Researcher: Which surface of acireductone dioxygenase does this minibinder cover?

The target is MSRLSIHPEGNTNATSPAEPLLESDDPAVIKAELAKRGIEFQHWPAKVKLHQNSIESDILAAYAVEIARVQADGRYPTVDAIRITPDHPDREALRQKFLAEHTHAEDEVRFFVEGRGLFCLHIGAEVLQVLCEQNDCINVPAGTRHWFDMGSKPQFCAVRFFDNPEGWIASFTGDAIAERFAKLP

The starting binder is SAESFAARTLYELQQALKRYLAEASSPQAREEIEAKLERLLREARREGEPALQDIARAFLRIVRDGNEDPADIQELDRMINDEELAVNF

Backbone model:
Amino acid sequence: MSRLSIHPEGNTNATSPAEPLLESDDPAVIKAELAKRGIEFQHWPAKVKLHQNSIESDILAAYAVEIARVQADGRYPTVDAIRITPDHPDREALRQKFLAEHTHAEDEVRFFVEGRGLFCLHIGAEVLQVLCEQNDCINVPAGTRHWFDMGSKPQFCAVRFFDNPEGWIASFTGDAIAERFAKLP
Amino acid sequence: SAESFAARTLYELQQALKRYLAEASSPQAREEIEAKLERLLREARREGEPALQDIARAFLRIVRDGNEDPADIQELDRMINDEELAVNF
């Protein structure tokens, strides 16, 4: 079940997150609250269970209709798919890298077609924790401070949409804020 | 930047793989893919990018042998996917 929690950003010396201002697993509430903060969030049907041996071209072919709809307005002409499984040898190093707060110069558009991931968005004086699951499509605008938690046993596949072939090069803020917020088990 | 080079190179490797899967029976397509991979390998060597060199070499072996074995294609796809994760999410 997709989930949203909204927290004050808290004090830099706090050891835990402030009490949430809002928590919801209602898709309409999640979409509306994210939209108030400039975050597009949509539920997209995912109709294909992926095989362990599926490669990028298989995944993109399976979601060709949804991909064409996202690409129709011309904002994101480039698309790929990225997948991680629980046996990835570098999973902990990757988790720690993306747990560090950063920004991108381009929009980060992710359509989850398998599994889940936790997007944490630092907007104004708030932190939005968005648990994205299969069927969720999120657009994190360029310049949004954020981090991503794949969990200790990551299992997901996301179709990624971007403007140019270089993708989303991260600029790390150096802020340790992510250490003060809940982790995806 | 090094991340910019890696991202662009991985994108070109993905596009080459898509083309190979679609056009492997065309000798002209294979020659053009091979030439592209040789260029990417030289660039990865110049930039000191060993993981990208490994991918380019593995892909060159596939193209030169006309190899369409699903297991070998899957391994190449996994190598590209893993480096994409290492560069950005």

Modeller: It covers a stretch of strands with neighbouring helices and loops, using its first and fourth helices and its tail. Structures and binding outcomes here are all computed predictions, not measurements. Each mutant carries swaps in the template, the best binder so far.

Researcher: Good or bad for binding: leucine 85 to phenylalanine with phenylalanine 89 to tyrosine?

Modeller: Very bad, the prediction says. In the template, Leu85 rests against target Ile82, Ile84 and Leu94, and Phe89 sits among target phenylalanines. The larger replacements may not fit, but the mutant cannot be placed reliably.

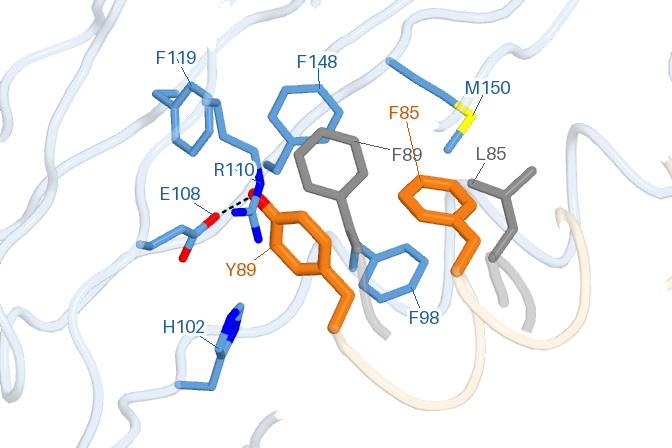
Leucine 85 to phenylalanine and phenylalanine 89 to tyrosine (old gray, new orange), with target Phe98, Phe119 and Phe148 (blue). In every panel, a dashed line is a polar contact in that particular model; the text goes by what most predictions agree on, which may be fewer bonds.

Researcher: Claim: asparagine 81 to aspartate with glutamate 84 to tryptophan improves predicted binding. Agree?

Modeller: Disagree; it is predicted to bind far worse, with no dependable pose. Asn81 normally hydrogen-bonds to target Arg83's backbone. New charge there, or bulk at 84, could be responsible.

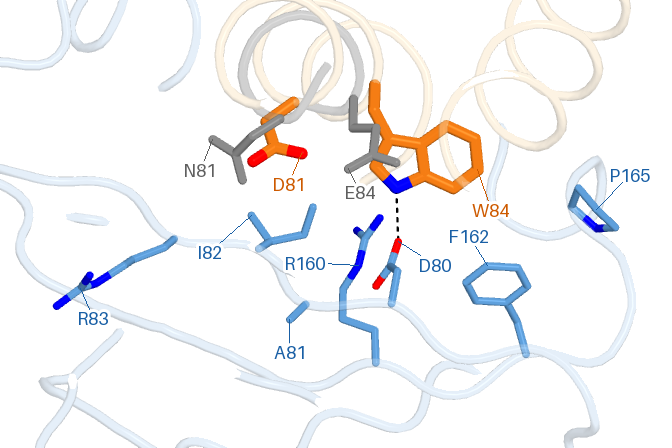
Asparagine 81 to aspartate and glutamate 84 to tryptophan, with target Asp80 and Arg83.

Researcher: Does glutamine 14 to aspartate with lysine 18 to arginine damage binding?

Modeller: No, predicted binding improves, and both enter the template. On helix 1, Arg18 keeps lysine's salt bridge to target Glu56 and also reaches target Leu60 and Val79's backbone. That probably outweighs placing Asp14 beside target acids.

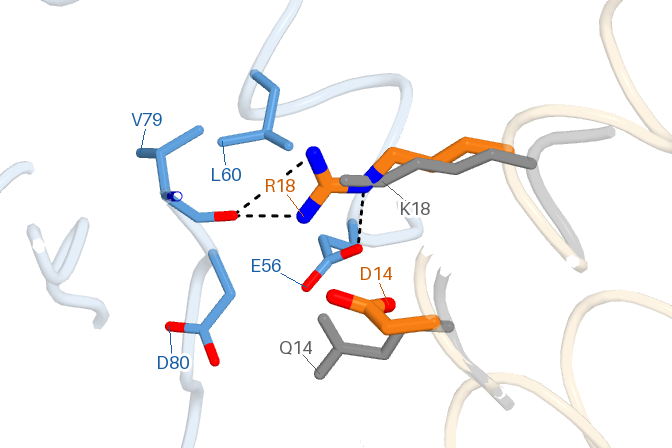
Glutamine 14 to aspartate and lysine 18 to arginine, with target Glu56, Leu60 and Val79.

Researcher: Is complex formation favoured by tyrosine 11 to isoleucine with phenylalanine 89 to alanine?

Modeller: Strongly disfavoured in the prediction, leaving the pose uncertain. Alanine probably cannot fill Phe89's aromatic pocket, though Tyr11's packing against target Thr78 and Pro165 is also at stake.

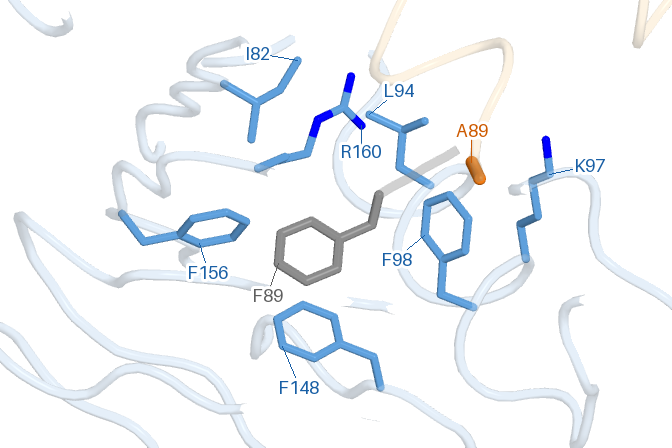
Phenylalanine 89 to alanine, overlaid on the template's pose, with target Phe98, Phe148 and Phe156.

Researcher: Briefly: serine 4 to lysine with glutamate 84 to alanine?

Modeller: Predicted binding improves, and both are kept. Lys4 touches target Glu166, as serine does. The likelier benefit is on helix 4, where Ala84 removes a negative charge beside target Glu56 and Asp80.

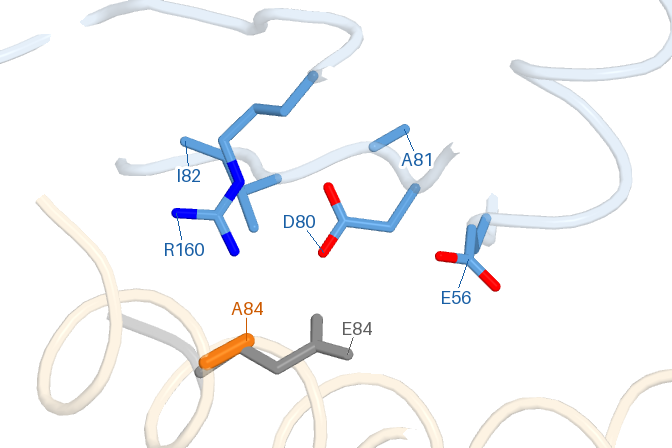
Glutamate 84 to alanine, with target Glu56 and Asp80.

Researcher: How does aspartate 77 to isoleucine with aspartate 82 to leucine alter recognition?

Modeller: Modelled recognition worsens sharply, and no convincing arrangement emerges. The template's Asp77 hydrogen-bonds to target Glu56's backbone, and its Asp82 to target His88. Hydrocarbon side chains can make neither bond.

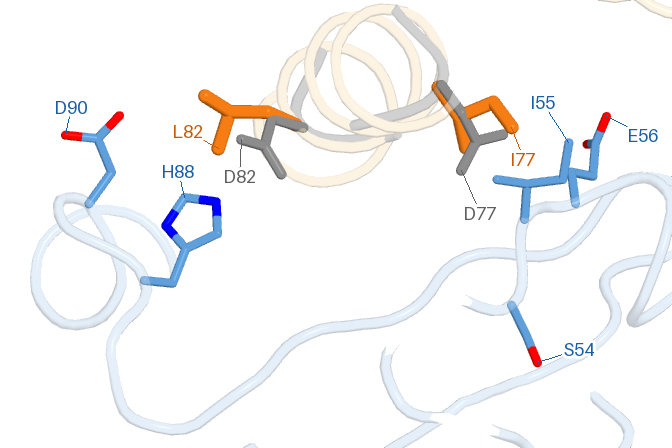
Aspartate 77 to isoleucine and aspartate 82 to leucine, overlaid on the template's pose, with target Glu56 and His88.

Researcher: Good or bad: arginine 8 to phenylalanine with alanine 84 to valine?

Modeller: Neither, as predicted, so the template stays. Both positions go from glancing contact to packing, Phe8 against target Pro165 and Glu166, Val84 against target Ile82 and Trp168. Why that brings no gain is unclear.

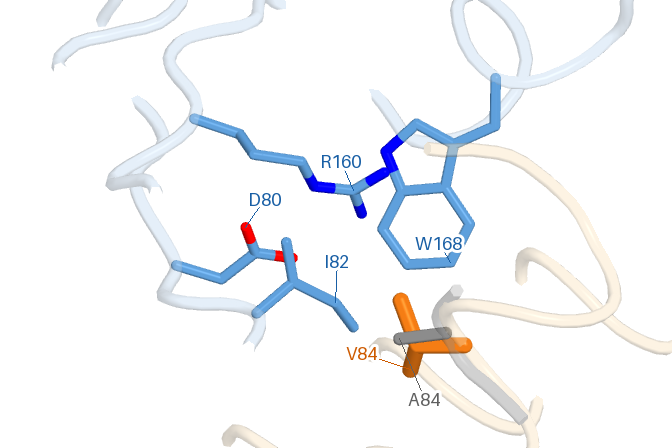
Alanine 84 to valine, with target Ile82 and Trp168.

Researcher: Claim: arginine 18 to glutamate with leucine 85 to lysine improves predicted binding. Agree?

Modeller: Disagree; predicted binding is far worse, without a trustworthy pose. Glu18 would face target Glu56 with like charge, and Lys85 would bring charge against hydrophobic target Ile82 and Ile84.

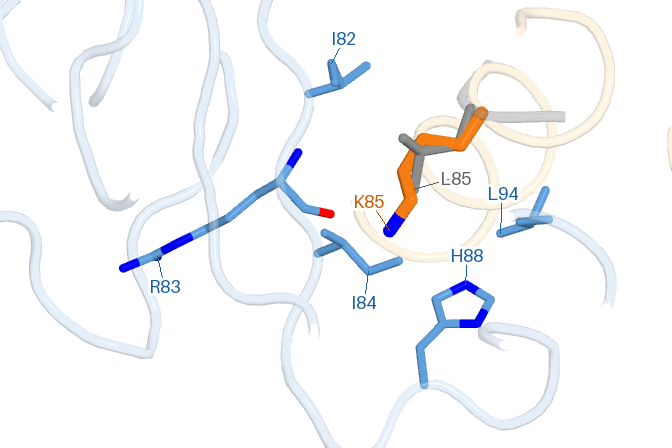
Leucine 85 to lysine, overlaid on the template's pose, with target Ile82 and Ile84.

Researcher: Assess whether aspartate 14 to glutamine with leucine 21 to valine damages binding.

Modeller: It doesn't; predicted binding improves, and both carry forward. Restored Gln14 sheds a like charge near target Glu56 and hydrogen-bonds to target Asp80. That seems the likelier cause, since binder position 21 only grazes the target either way.

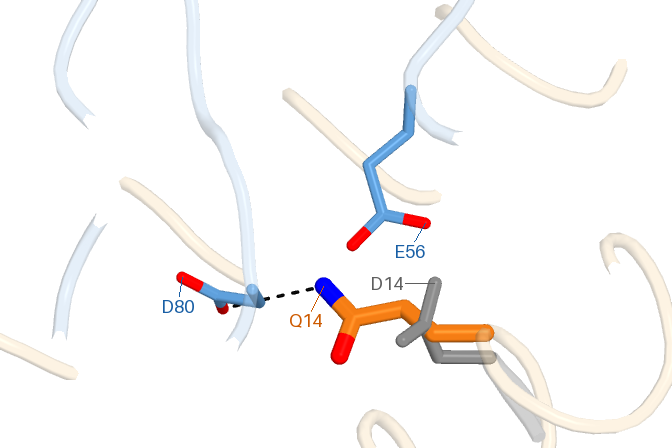
Aspartate 14 to glutamine, with target Glu56 and Asp80.

Researcher: Is complex formation favoured by valine 21 to methionine with aspartate 77 to methionine?

Modeller: It is predicted to be strongly disfavoured. Both methionines lie against target Ile55, but Asp77's bond to target Glu56's backbone disappears. Extra packing apparently cannot compensate.

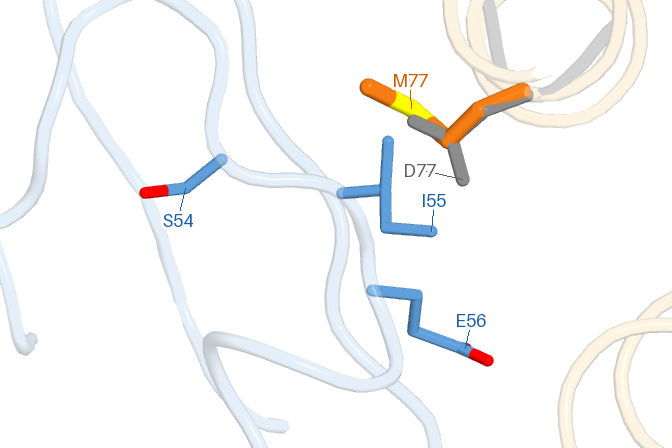
Aspartate 77 to methionine, with target Ile55 and Glu56.

Researcher: Briefly: lysine 4 to leucine with aspartate 77 to glutamate?

Modeller: They greatly impair predicted binding. Leu4 loses lysine's contact with target Ile169. Glu77 keeps the charge yet loses the backbone hydrogen bond, suggesting that aspartate's shorter reach matters.

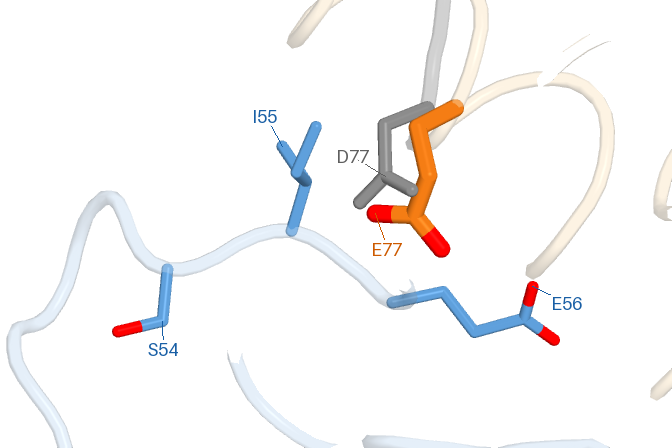
Aspartate 77 to glutamate, with target Ile55 and Glu56.

Researcher: How does alanine 7 to asparagine with asparagine 88 to phenylalanine alter recognition?

Modeller: Predicted recognition is about unchanged, so neither is kept. Asn7 adds a hydrogen bond to target Glu166's backbone. In the tail, Phe88 leaves target Phe162 and Trp168 but leans on target Arg160. Gains and losses may cancel.

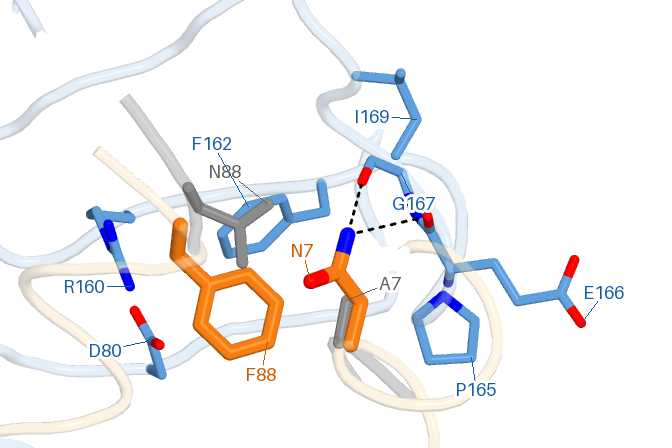
Alanine 7 to asparagine and asparagine 88 to phenylalanine, with target Arg160, Phe162 and Glu166.

Researcher: Good or bad: aspartate 77 to tyrosine with aspartate 82 to serine?

Modeller: Bad for predicted binding. Ser82 preserves the hydrogen bond to target His88, whereas Tyr77 touches target Ile55 and Glu56 without aspartate's backbone bond, plausibly the greater cost.

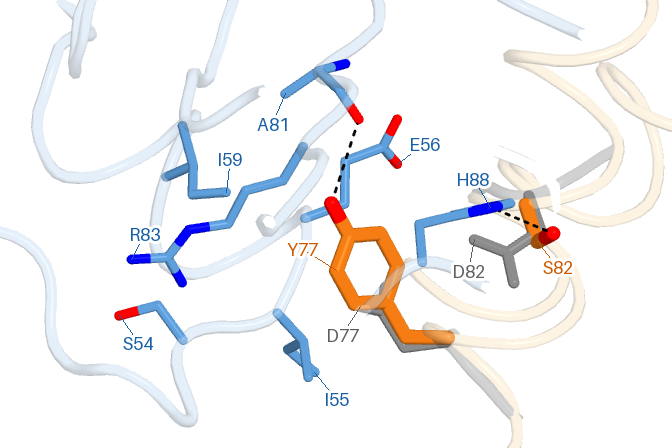
Aspartate 77 to tyrosine and aspartate 82 to serine, with target Ile55, Glu56 and His88.

Researcher: Claim: arginine 18 to valine with phenylalanine 89 to aspartate improves predicted binding. Agree?

Modeller: Disagree; expect far weaker binding. Val18 loses the salt bridge to target Glu56. Asp89 hydrogen-bonds to target histidines, but replaces an aromatic ring with negative charge near target Glu108, probably a poor trade.

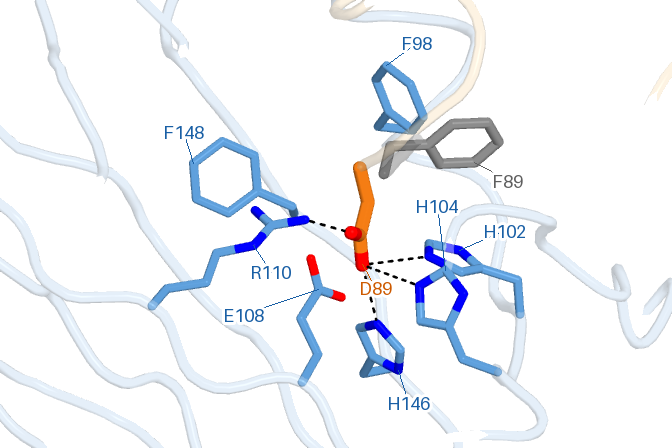
Phenylalanine 89 to aspartate, with target Phe98, His102 and Glu108.

Researcher: Does arginine 8 to tyrosine with alanine 84 to tyrosine damage binding?

Modeller: It does; predicted binding suffers. Tyr8 gives up arginine's salt bridge to target Glu166. Tyr84 reaches target Ile82 and Trp168 but loses alanine's backbone bond to target Arg160, perhaps through crowding.

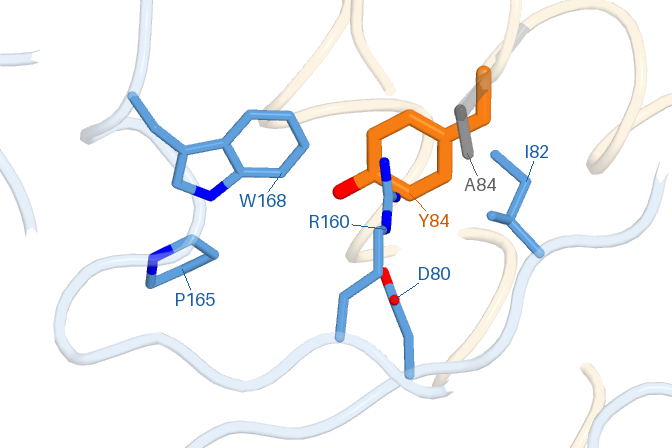
Alanine 84 to tyrosine, with target Ile82, Arg160 and Trp168.

Researcher: Is complex formation favoured by asparagine 81 to glutamate with leucine 85 to valine?

Modeller: Disfavoured, as modelled. Glu81 loses the hydrogen bond to target Arg83's backbone, and the shorter Val85 retains only target Ile82 from leucine's hydrophobic patch. Either could explain it.

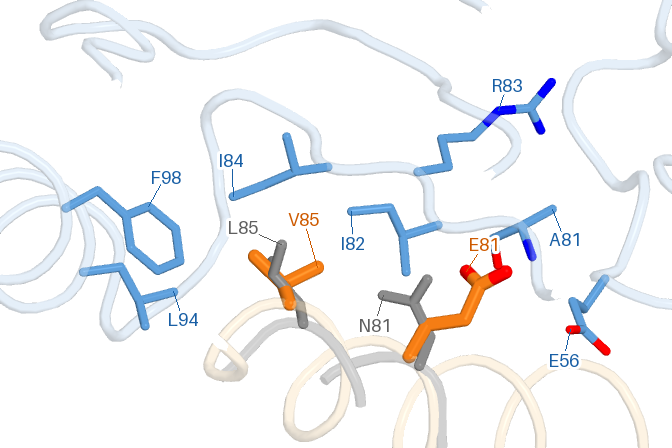
Asparagine 81 to glutamate and leucine 85 to valine, with target Ile82, Arg83 and Leu94.

Researcher: Briefly: alanine 7 to asparagine with tyrosine 11 to leucine?

Modeller: Essentially no predicted effect, so the template stands. Asn7 only brushes the target, while Leu11 keeps tyrosine's packing against target Thr78 and Pro165, suggesting the ring is dispensable.

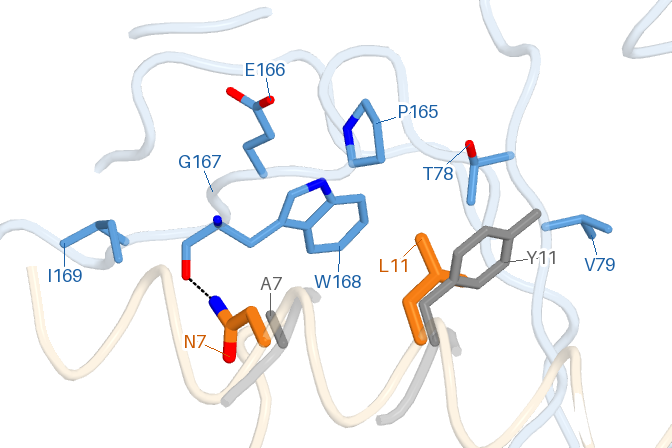
Alanine 7 to asparagine and tyrosine 11 to leucine, with target Thr78 and Pro165.

Researcher: How does tyrosine 11 to lysine with alanine 84 to glutamate alter recognition?

Modeller: Predicted recognition worsens, despite salt bridges from Lys11 to target Asp80 and Glu84 to target Arg160. Each also sits near the other's partner, a like charge, and tyrosine's packing is lost, which may outweigh the bridges.

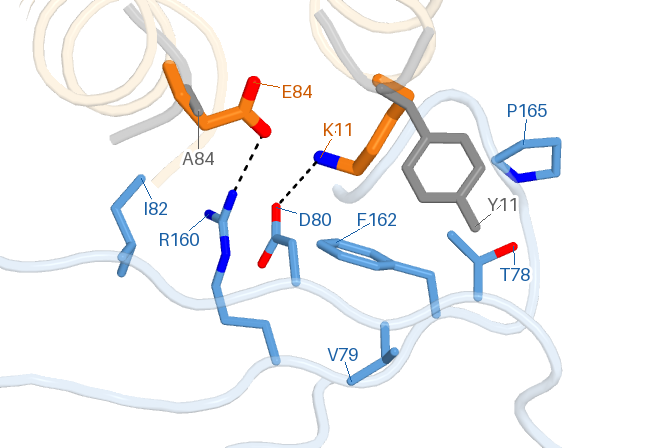
Tyrosine 11 to lysine and alanine 84 to glutamate, with target Asp80 and Arg160.

Researcher: Which design comes out best?

Modeller: The one carrying serine 4 to lysine, lysine 18 to arginine, leucine 21 to valine and glutamate 84 to alanine. It is predicted to bind far better than the start, with a confidently modelled interface.

Its sequence is SAEKFAARTLYELQQALRRYVAEASSPQAREEIEAKLERLLREARREGEPALQDIARAFLRIVRDGNEDPADIQELDRMINDEALAVNF

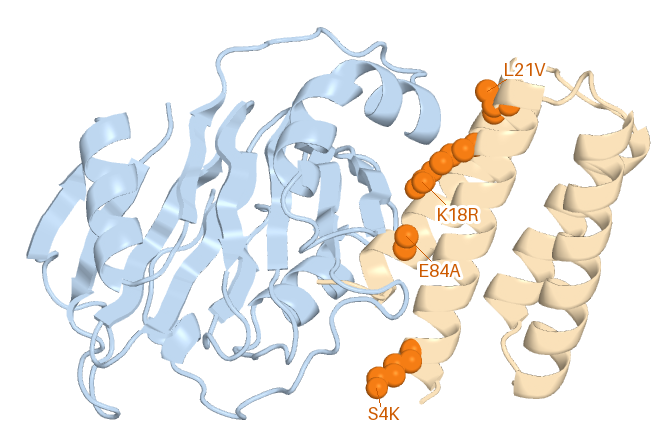
The final complex, target pale blue and binder pale orange, with side chains that differ from the start as orange spheres.

Researcher: What does this target want from a binder?

Modeller: The swaps come in pairs, so individual roles are inferred. On helix 1, the predictions favour Arg18 and neutral Gln14 facing target Glu56 and Asp80, with tyrosine or leucine at 11. On helix 4, they favour short hydrogen-bonding side chains in Asp77, Asn81 and Asp82, and a small, uncharged residue at 84. Leu85 and the tail's Phe89 supply hydrophobic packing, while binder positions 7 and 88 appear tolerant. The predictions argue against acids at 14, 18 or 84, large rings at 84, and replacing Asp77, Leu85 or Phe89, even with close relatives.